# Designing a minibinder against tellurite resistance protein TerB

The target was tellurite resistance protein TerB from Bacteroidota, possibly a single domain of it.

Target sequence: MQTTVLDHELKTHFLNLYFLALSDTQIDTQELEMLFKLGQERGIQKEEIEQIILQPDSTKFTIPQDTVTKIEYLYDYVTMILADGKVDEHEHLTLKKFCLKFGFDERNVPAIMQFLIEEAMNGTDKREIIEQVKQTL

Starting binder sequence: GMSFKEQARENIIAAYEEFGFSPKAAKQFVRDRYYILKSRGDDLVKNLSEDDLEDYLDEVIEELQ

Structure prediction before any mutation:
Amino acid sequence: MQTTVLDHELKTHFLNLYFLALSDTQIDTQELEMLFKLGQERGIQKEEIEQIILQPDSTKFTIPQDTVTKIEYLYDYVTMILADGKVDEHEHLTLKKFCLKFGFDERNVPAIMQFLIEEAMNGTDKREIIEQVKQTL
Amino acid sequence: GMSFKEQARENIIAAYEEFGFSPKAAKQFVRDRYYILKSRGDDLVKNLSEDDLEDYLDEVIEELQ
């Protein structure tokens, strides 16, 4: 298992995950567990996630430039959204905004979202998603 | 150093205007941070009451809408 170094791109990713978990009121247990699980997959400790929240640097919000990384992050966002069982209209709009912010062509966004949501609903392993994206590049 | 309120305003602007998160999520992020710092006795929030914070958060969100 590789230890992941926290840079601004990854910190931004976890701030976005936290904001997604707060979308209606307060983060619930399932969303908090998902947040920590996603951190654990990257070797990030709970205390490090807490520090990201306590010391946000909004002026250094950093968008990934690598397409594979963009899809990996978007898949984490879909996974977090689905933690409570479904994607509502607001969450769908928020996901669309992330796709556009990440620089995907507006004409491709619906297909990207449909692909990611369907795969997440099917429980597809993130590594399989990444592999499929690499084959398309 | 920036005050907690100044930091909160920057965080809300980033969350709401830059990333499109709801006003509720943006405010709750600031509240979570406030309560953790307050529970630790951090000087950044020591003299900031919950009522003052809530009034300020409502003011910031109103200005952005």

All structures and effects on binding here are a prediction model's estimates, and none was measured.

## Helix 2 and the target's Tyr18, Leu22 and Leu54

The first mutant carried D32E, and its predicted binding was weaker than that of the starting design, which served as the baseline. In the binder's second helix, Asp32 had made a hydrogen bond to the target's Tyr18. Glutamate kept the charge but added a methylene, and the model could no longer place the binder reliably. The longer reach may have suited that bond poorly.

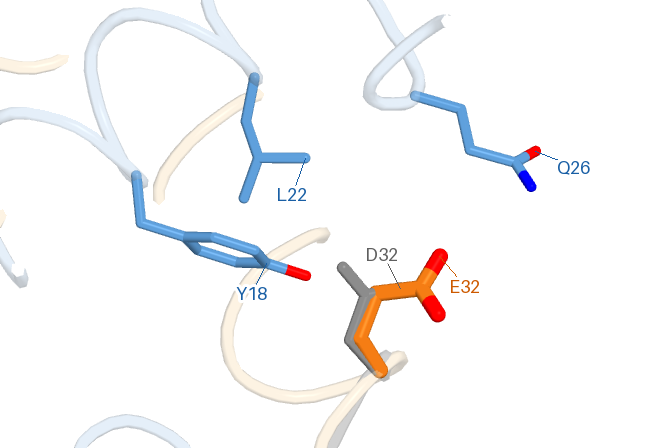
D32E laid onto the baseline pose near the target's Tyr18, Leu22 and Gln26, with the old side chain gray, the new one orange and target residues blue. Throughout, dashed lines are the polar contacts of just the one model drawn; the text follows the consensus of the predictions, so the two can differ.

At the neighboring position, R33M was predicted to impair binding. The binder's Arg33 had hydrogen-bonded to the backbone of the target's Leu54 and lain against Leu54 and Pro56. Methionine is also long and flexible, but its side chain cannot donate a hydrogen bond, which may be why the binding mode became uncertain.

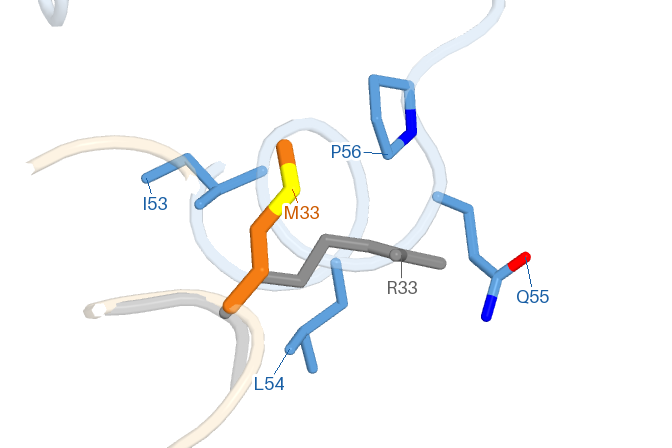
R33M superimposed on the baseline pose, beside the target's Ile53, Leu54 and Pro56.

With A25Y, predicted affinity decreased. Ala25, early in the binder's helix 2, had sat against the target's Leu22 and Ser23. No dependable pose emerged for the mutant, so a clash could only be inferred: a rigid aromatic ring was probably too much for a space that a methyl group had occupied.

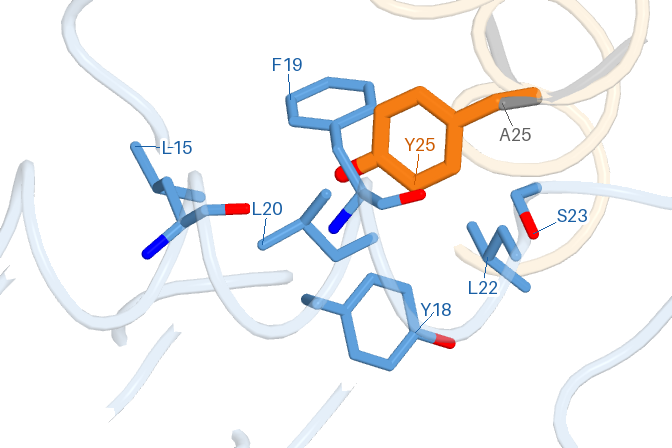
A25Y laid onto the baseline pose, with the target's Phe19, Leu22 and Ser23.

D32Y made the binder less likely to bind, by the model. A tyrosine hydroxyl could in principle have replaced the aspartate as partner to the target's Tyr18, but it sits at the far end of a bulky ring. The placement was again doubtful, suggesting that this site needed more than just a hydrogen-bonding group.

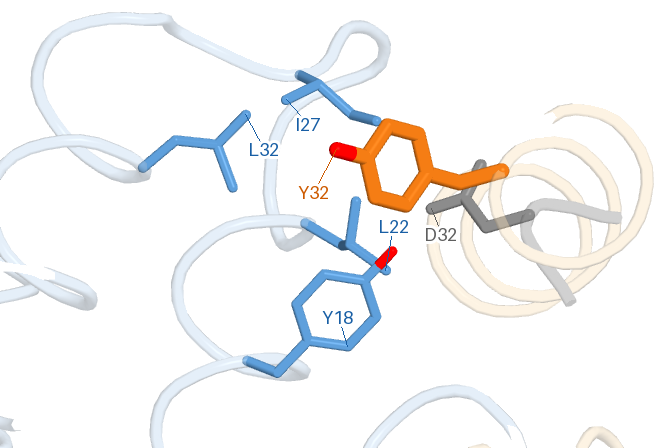
D32Y near the target's Tyr18, Leu22 and Leu32.

## Helix 1 and the loop around the target's Phe61

E10Y left predicted binding about the same. Glu10, in the binder's first helix, had only grazed the target's Ser58 and Thr59. The tyrosine settled against Thr59, while elsewhere the binder's Ser22 lost its hydrogen bond to the backbone of the target's Ser23. The gain and loss may have offset each other, and the edit was not kept.

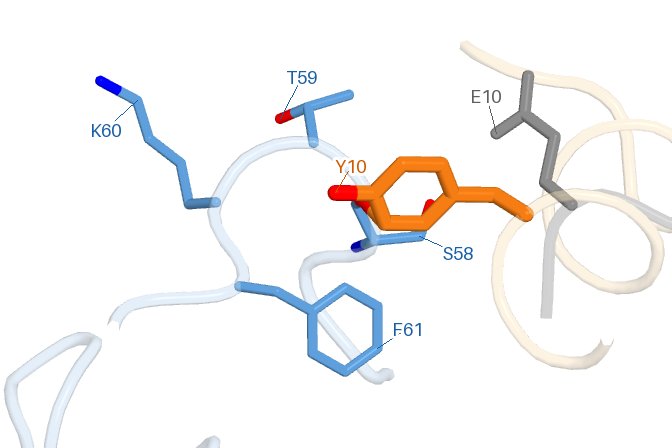
E10Y beside the target's Ser58, Thr59 and Phe61.

The mutant combining F19Y and D32E was inferior by the predicted score. The binder's Phe19, in helix 1, had rested against the target's Phe61, Phe98 and Lys101, and tyrosine added a polar hydroxyl to that largely nonpolar contact. The model did not settle on a pose. Because D32E had already been unfavorable alone, the result said little about the tyrosine.

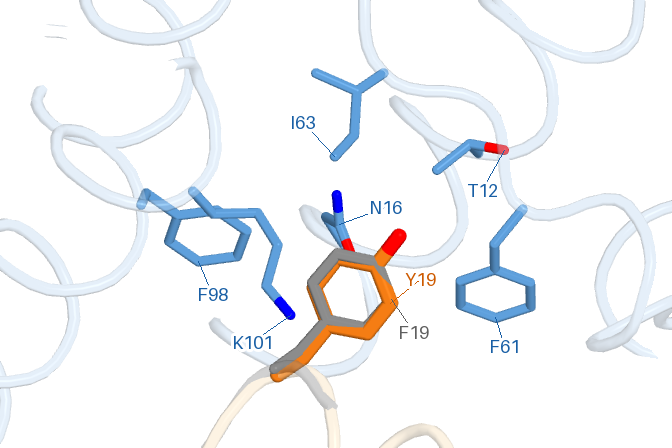
F19Y superimposed on the baseline pose, among the target's Phe61, Phe98 and Lys101.

## Helix 3, away from the contact surface

For Y56I, predicted binding was stronger, and this mutant became the baseline. Position 56 lay in the binder's third helix, and neither tyrosine nor isoleucine made steady contact with the target, yet the interface shifted. The binder's Phe19 left the target's Lys101 and met the target's own Phe19. The binder's Phe21 gained contact with the target's Leu22, and Asp32 now pressed against the target's Tyr18 as well as bonding to it. Meanwhile, the binder's Ala14 and Ala15 lost touch with the target's Phe61 and Phe19, respectively.

The effect was presumably indirect, perhaps a change in how the binder's helices fitted together and presented their side chains.

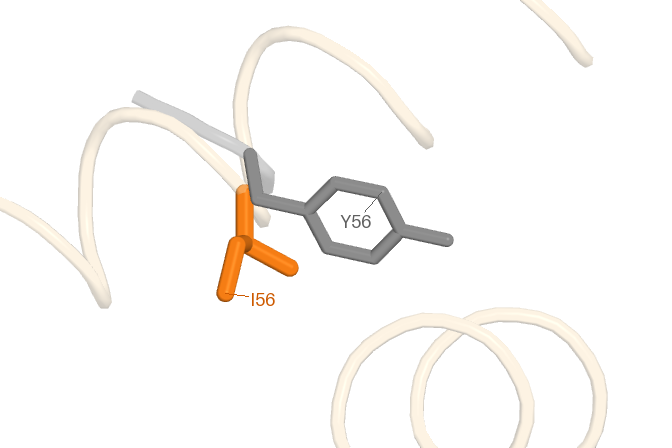
Y56I, with the old binder laid onto the new pose and no target residue near enough to be drawn.

## Helix 2 and the target's Glu50, Ile53 and Leu54

Together, Q28F and I36R were predicted to impair binding severely. On the binder's helix 2, Gln28 had touched the target's Leu22, and Ile36 had nestled against the target's Glu50, Ile53 and Leu54. The mutant had no trustworthy pose. Arginine might have paired with Glu50, but it replaced a branched hydrocarbon well suited to Ile53 and Leu54, while phenylalanine added bulk near Leu22. Either edit, or both, could have been responsible.

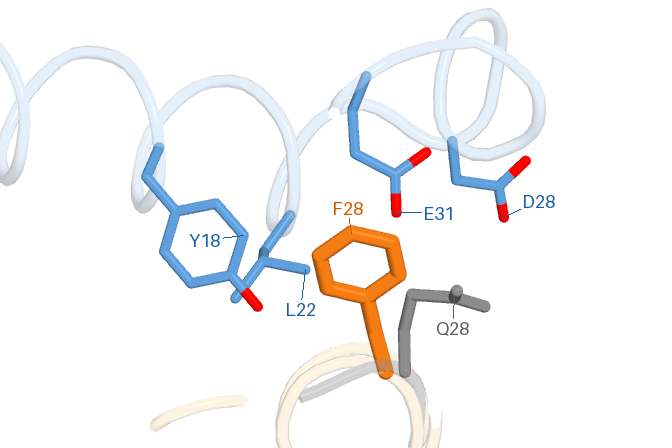
Q28F laid onto the baseline pose, near the target's Tyr18, Leu22 and Glu31.

Predicted affinity decreased sharply with R40V. Arg40, a turn beyond Ile36 on the binder's helix 2, had formed a salt bridge with the target's Glu50. Valine has neither the charge nor the reach for this, and the model lost confidence in the complex. The ion pair probably helped anchor this end of the helix, although valine's low helix propensity may also have mattered.

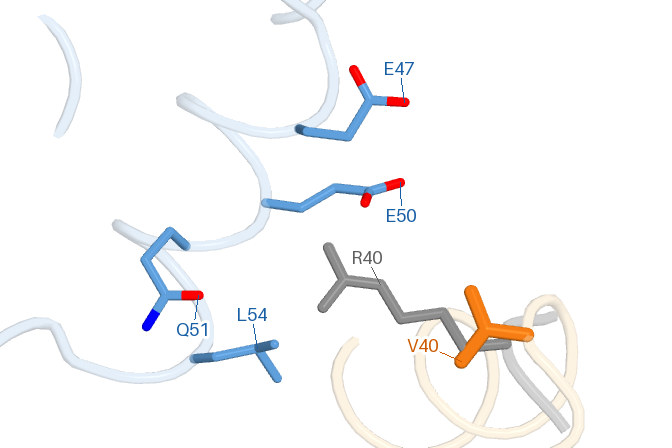
R40V superimposed on the baseline pose, with the target's Glu47, Glu50 and Leu54.

## The face around the target's Tyr18, Phe19 and Leu22

A mutant with F19H and D32M was far less likely to bind, by the model, and its position on the target was unresolved. Histidine put a more polar ring where the binder's Phe19 had met the target's Phe19. Methionine replaced Asp32, which had bonded to the target's Tyr18 and leaned on both Tyr18 and the target's Leu32. That edit removed a negative charge close to the target's Glu31, but it also gave up the carboxylate that made the hydrogen bond. The two edits' effects could not be separated.

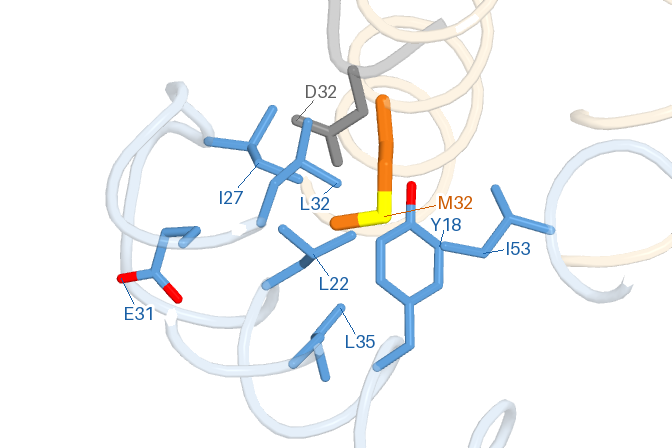
D32M among the target's Tyr18, Glu31 and Leu32.

Pairing F21M with A25E produced no appreciable change in predicted affinity, and neither edit was retained. In the loop between the binder's first two helices, Met21 kept the contacts that Phe21 had made with the target's Phe19 and Leu22. Glu25 only brushed the target's Leu22 and Ser23, whereas alanine had sat snugly on Leu22. Unlike tyrosine, a flexible glutamate may have been able to turn aside, though opposing effects of the two edits could not be excluded.

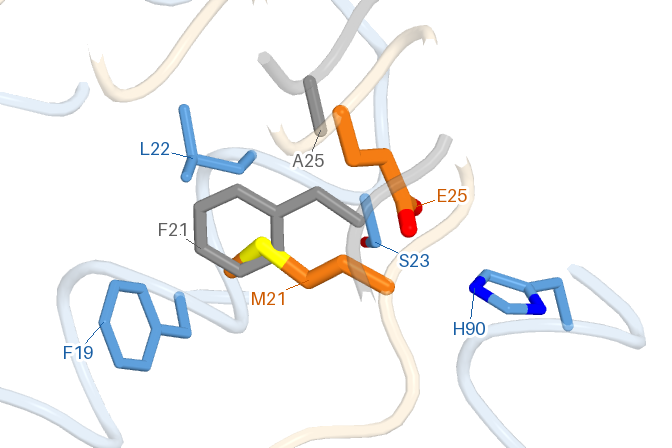
F21M and A25E beside the target's Phe19, Leu22 and Ser23.

## Helix 2, from Gln28 to Leu37

With Q28E and R33L, predicted binding was much weaker. Glutamate placed a charge where the binder's Gln28 had contacted the target's Leu22. Leucine could not reproduce the hydrogen bonds that Arg33 made in this baseline to the backbone of the target's Ile53 and Leu54. The resulting pose was unreliable. Loss of the arginine was a plausible cause given R33M, but its share was not isolated.

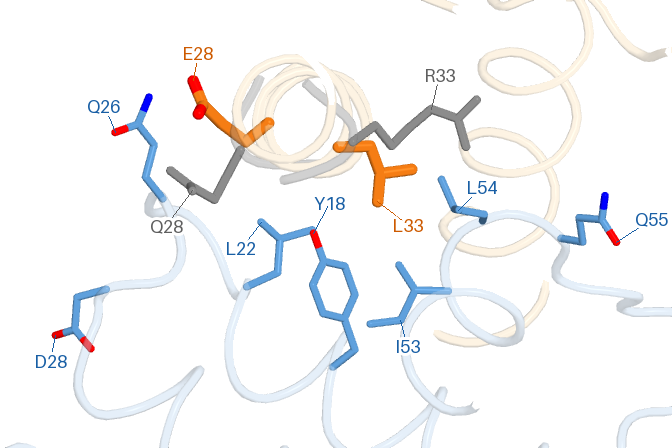
R33L and Q28E, with the target's Leu22, Asp28, Ile53 and Leu54.

The charge reversal D32K was far inferior by the predicted score, with no convincing placement of the binder. Because Asp32 lay close to the target's Glu31, a positive residue might have been expected to help. Lysine, however, cannot accept a hydrogen bond from the target's Tyr18. Every replacement tried here, even glutamate, was longer or bulkier than aspartate, so a short acceptor seemed to matter more than relieving the repulsion.

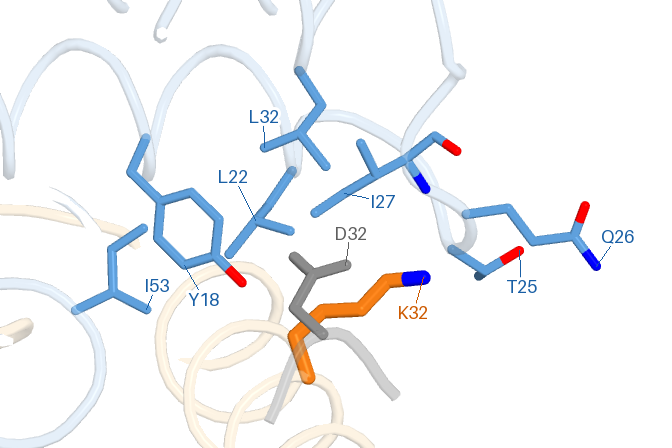
D32K near the target's Tyr18, Leu22 and Leu32.

L37Q was about level with the baseline in predicted binding and was not carried forward. The binder's Leu37 had lain against the target's Leu54, which the more polar glutamine hardly reached. This contact was apparently dispensable, perhaps because the binder's Arg33 and Ile36 also covered Leu54.

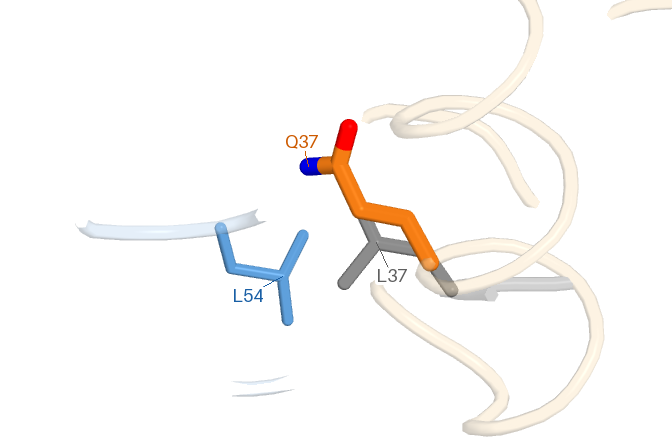
L37Q next to the target's Leu54.

R33N was predicted to impair binding greatly, and it left the pose in doubt. Asparagine can donate hydrogen bonds, but it was probably too short to reach the backbone of the target's Ile53 and Leu54 or to lie along Leu54 as arginine had. Methionine had offered length without a donor and asparagine a donor without length, and both lacked the charge. The site appeared to favor arginine's combination.

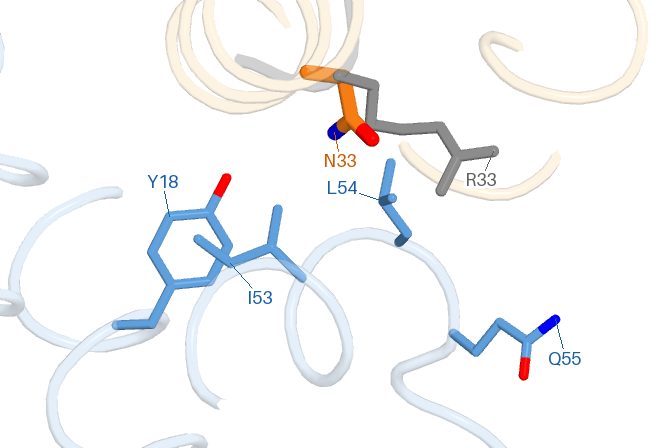
R33N laid onto the baseline pose, with the target's Ile53, Leu54 and Gln55.

## The binder's first loop and its flanking helices

With F21L, predicted affinity increased greatly, and the mutant became the baseline. The binder's Phe21 had contacted the target's Phe19 and Leu22, whereas leucine kept only Phe19, so the contacts did not explain the gain. A compact, branched side chain may have fitted the loop more comfortably than either the ring or the unbranched methionine, although methionine was tried only alongside A25E.

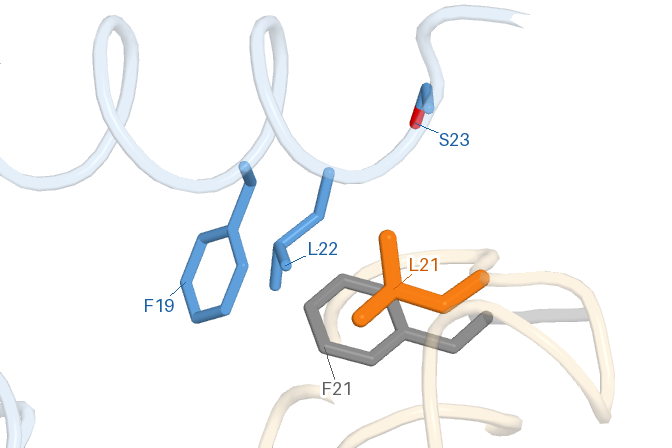
F21L beside the target's Phe19, Leu22 and Ser23.

Adding A14L and K24R was predicted to improve binding, and both edits were kept. In the binder's helix 1, Ala14 had made no lasting contact in the baseline, but leucine reached the target's Phe19 and Pro56. In helix 2, Lys24 had rested on the target's Ile27, while arginine only skimmed the target's Thr25. The binder's Glu18 also gained contact with the target's Phe61, and the binder's Phe19 with the target's Asn16 and Phe61. The leucine's new hydrophobic packing was an appealing explanation, but neither edit was tested alone.

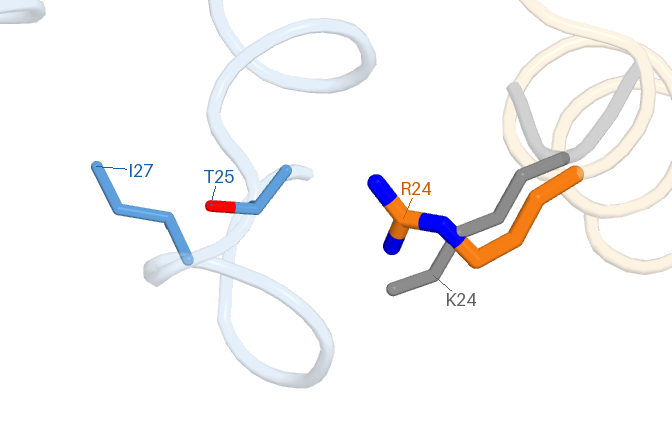
K24R near the target's Thr25 and Ile27.

## The resulting design

The best design carried A14L, F21L, K24R and Y56I. Its predicted binding was far stronger than the starting design's, and its interface was modelled with confidence.

Final binder sequence: GMSFKEQARENIILAYEEFGLSPRAAKQFVRDRYYILKSRGDDLVKNLSEDDLEDILDEVIEELQ

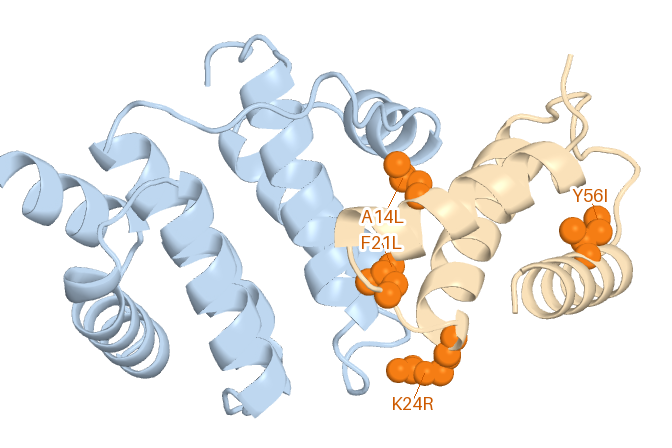
The whole final complex, with the target pale blue, the binder pale orange and side chains that differ from the start as orange spheres.

## What the predictions favored on TerB

The predictions favored polar anchors along the binder's helix 2: a short aspartate at 32 for the target's Tyr18, an arginine at 33 for the backbone of the target's Leu54, and an arginine at 40 for the target's Glu50. Every mutant that replaced one of these was predicted to bind more weakly.

Around the anchors, the model favored hydrophobic cover. The target's Phe19 was the hub, contacted by the binder's Leu14, Phe19, Leu21 and Phe29, and leucine was clearly preferable to phenylalanine at 21. The binder's Phe29, never edited, also met the target's Tyr18 and Ile53, while Ile36 covered Ile53 and Leu54. The binder's Ala25 and Gln28 sat on the target's Leu22. Binder positions 10 and 37 tolerated the edits tried, and isoleucine at 56 helped without steady target contact.

The predictions argued against a bulky aromatic at binder position 25, longer or positive side chains at 32, and uncharged replacements at 33 or 40. Edits at 19, 28 and 36 appeared only in unfavorable pairs, so they warranted caution but were not individually ruled out.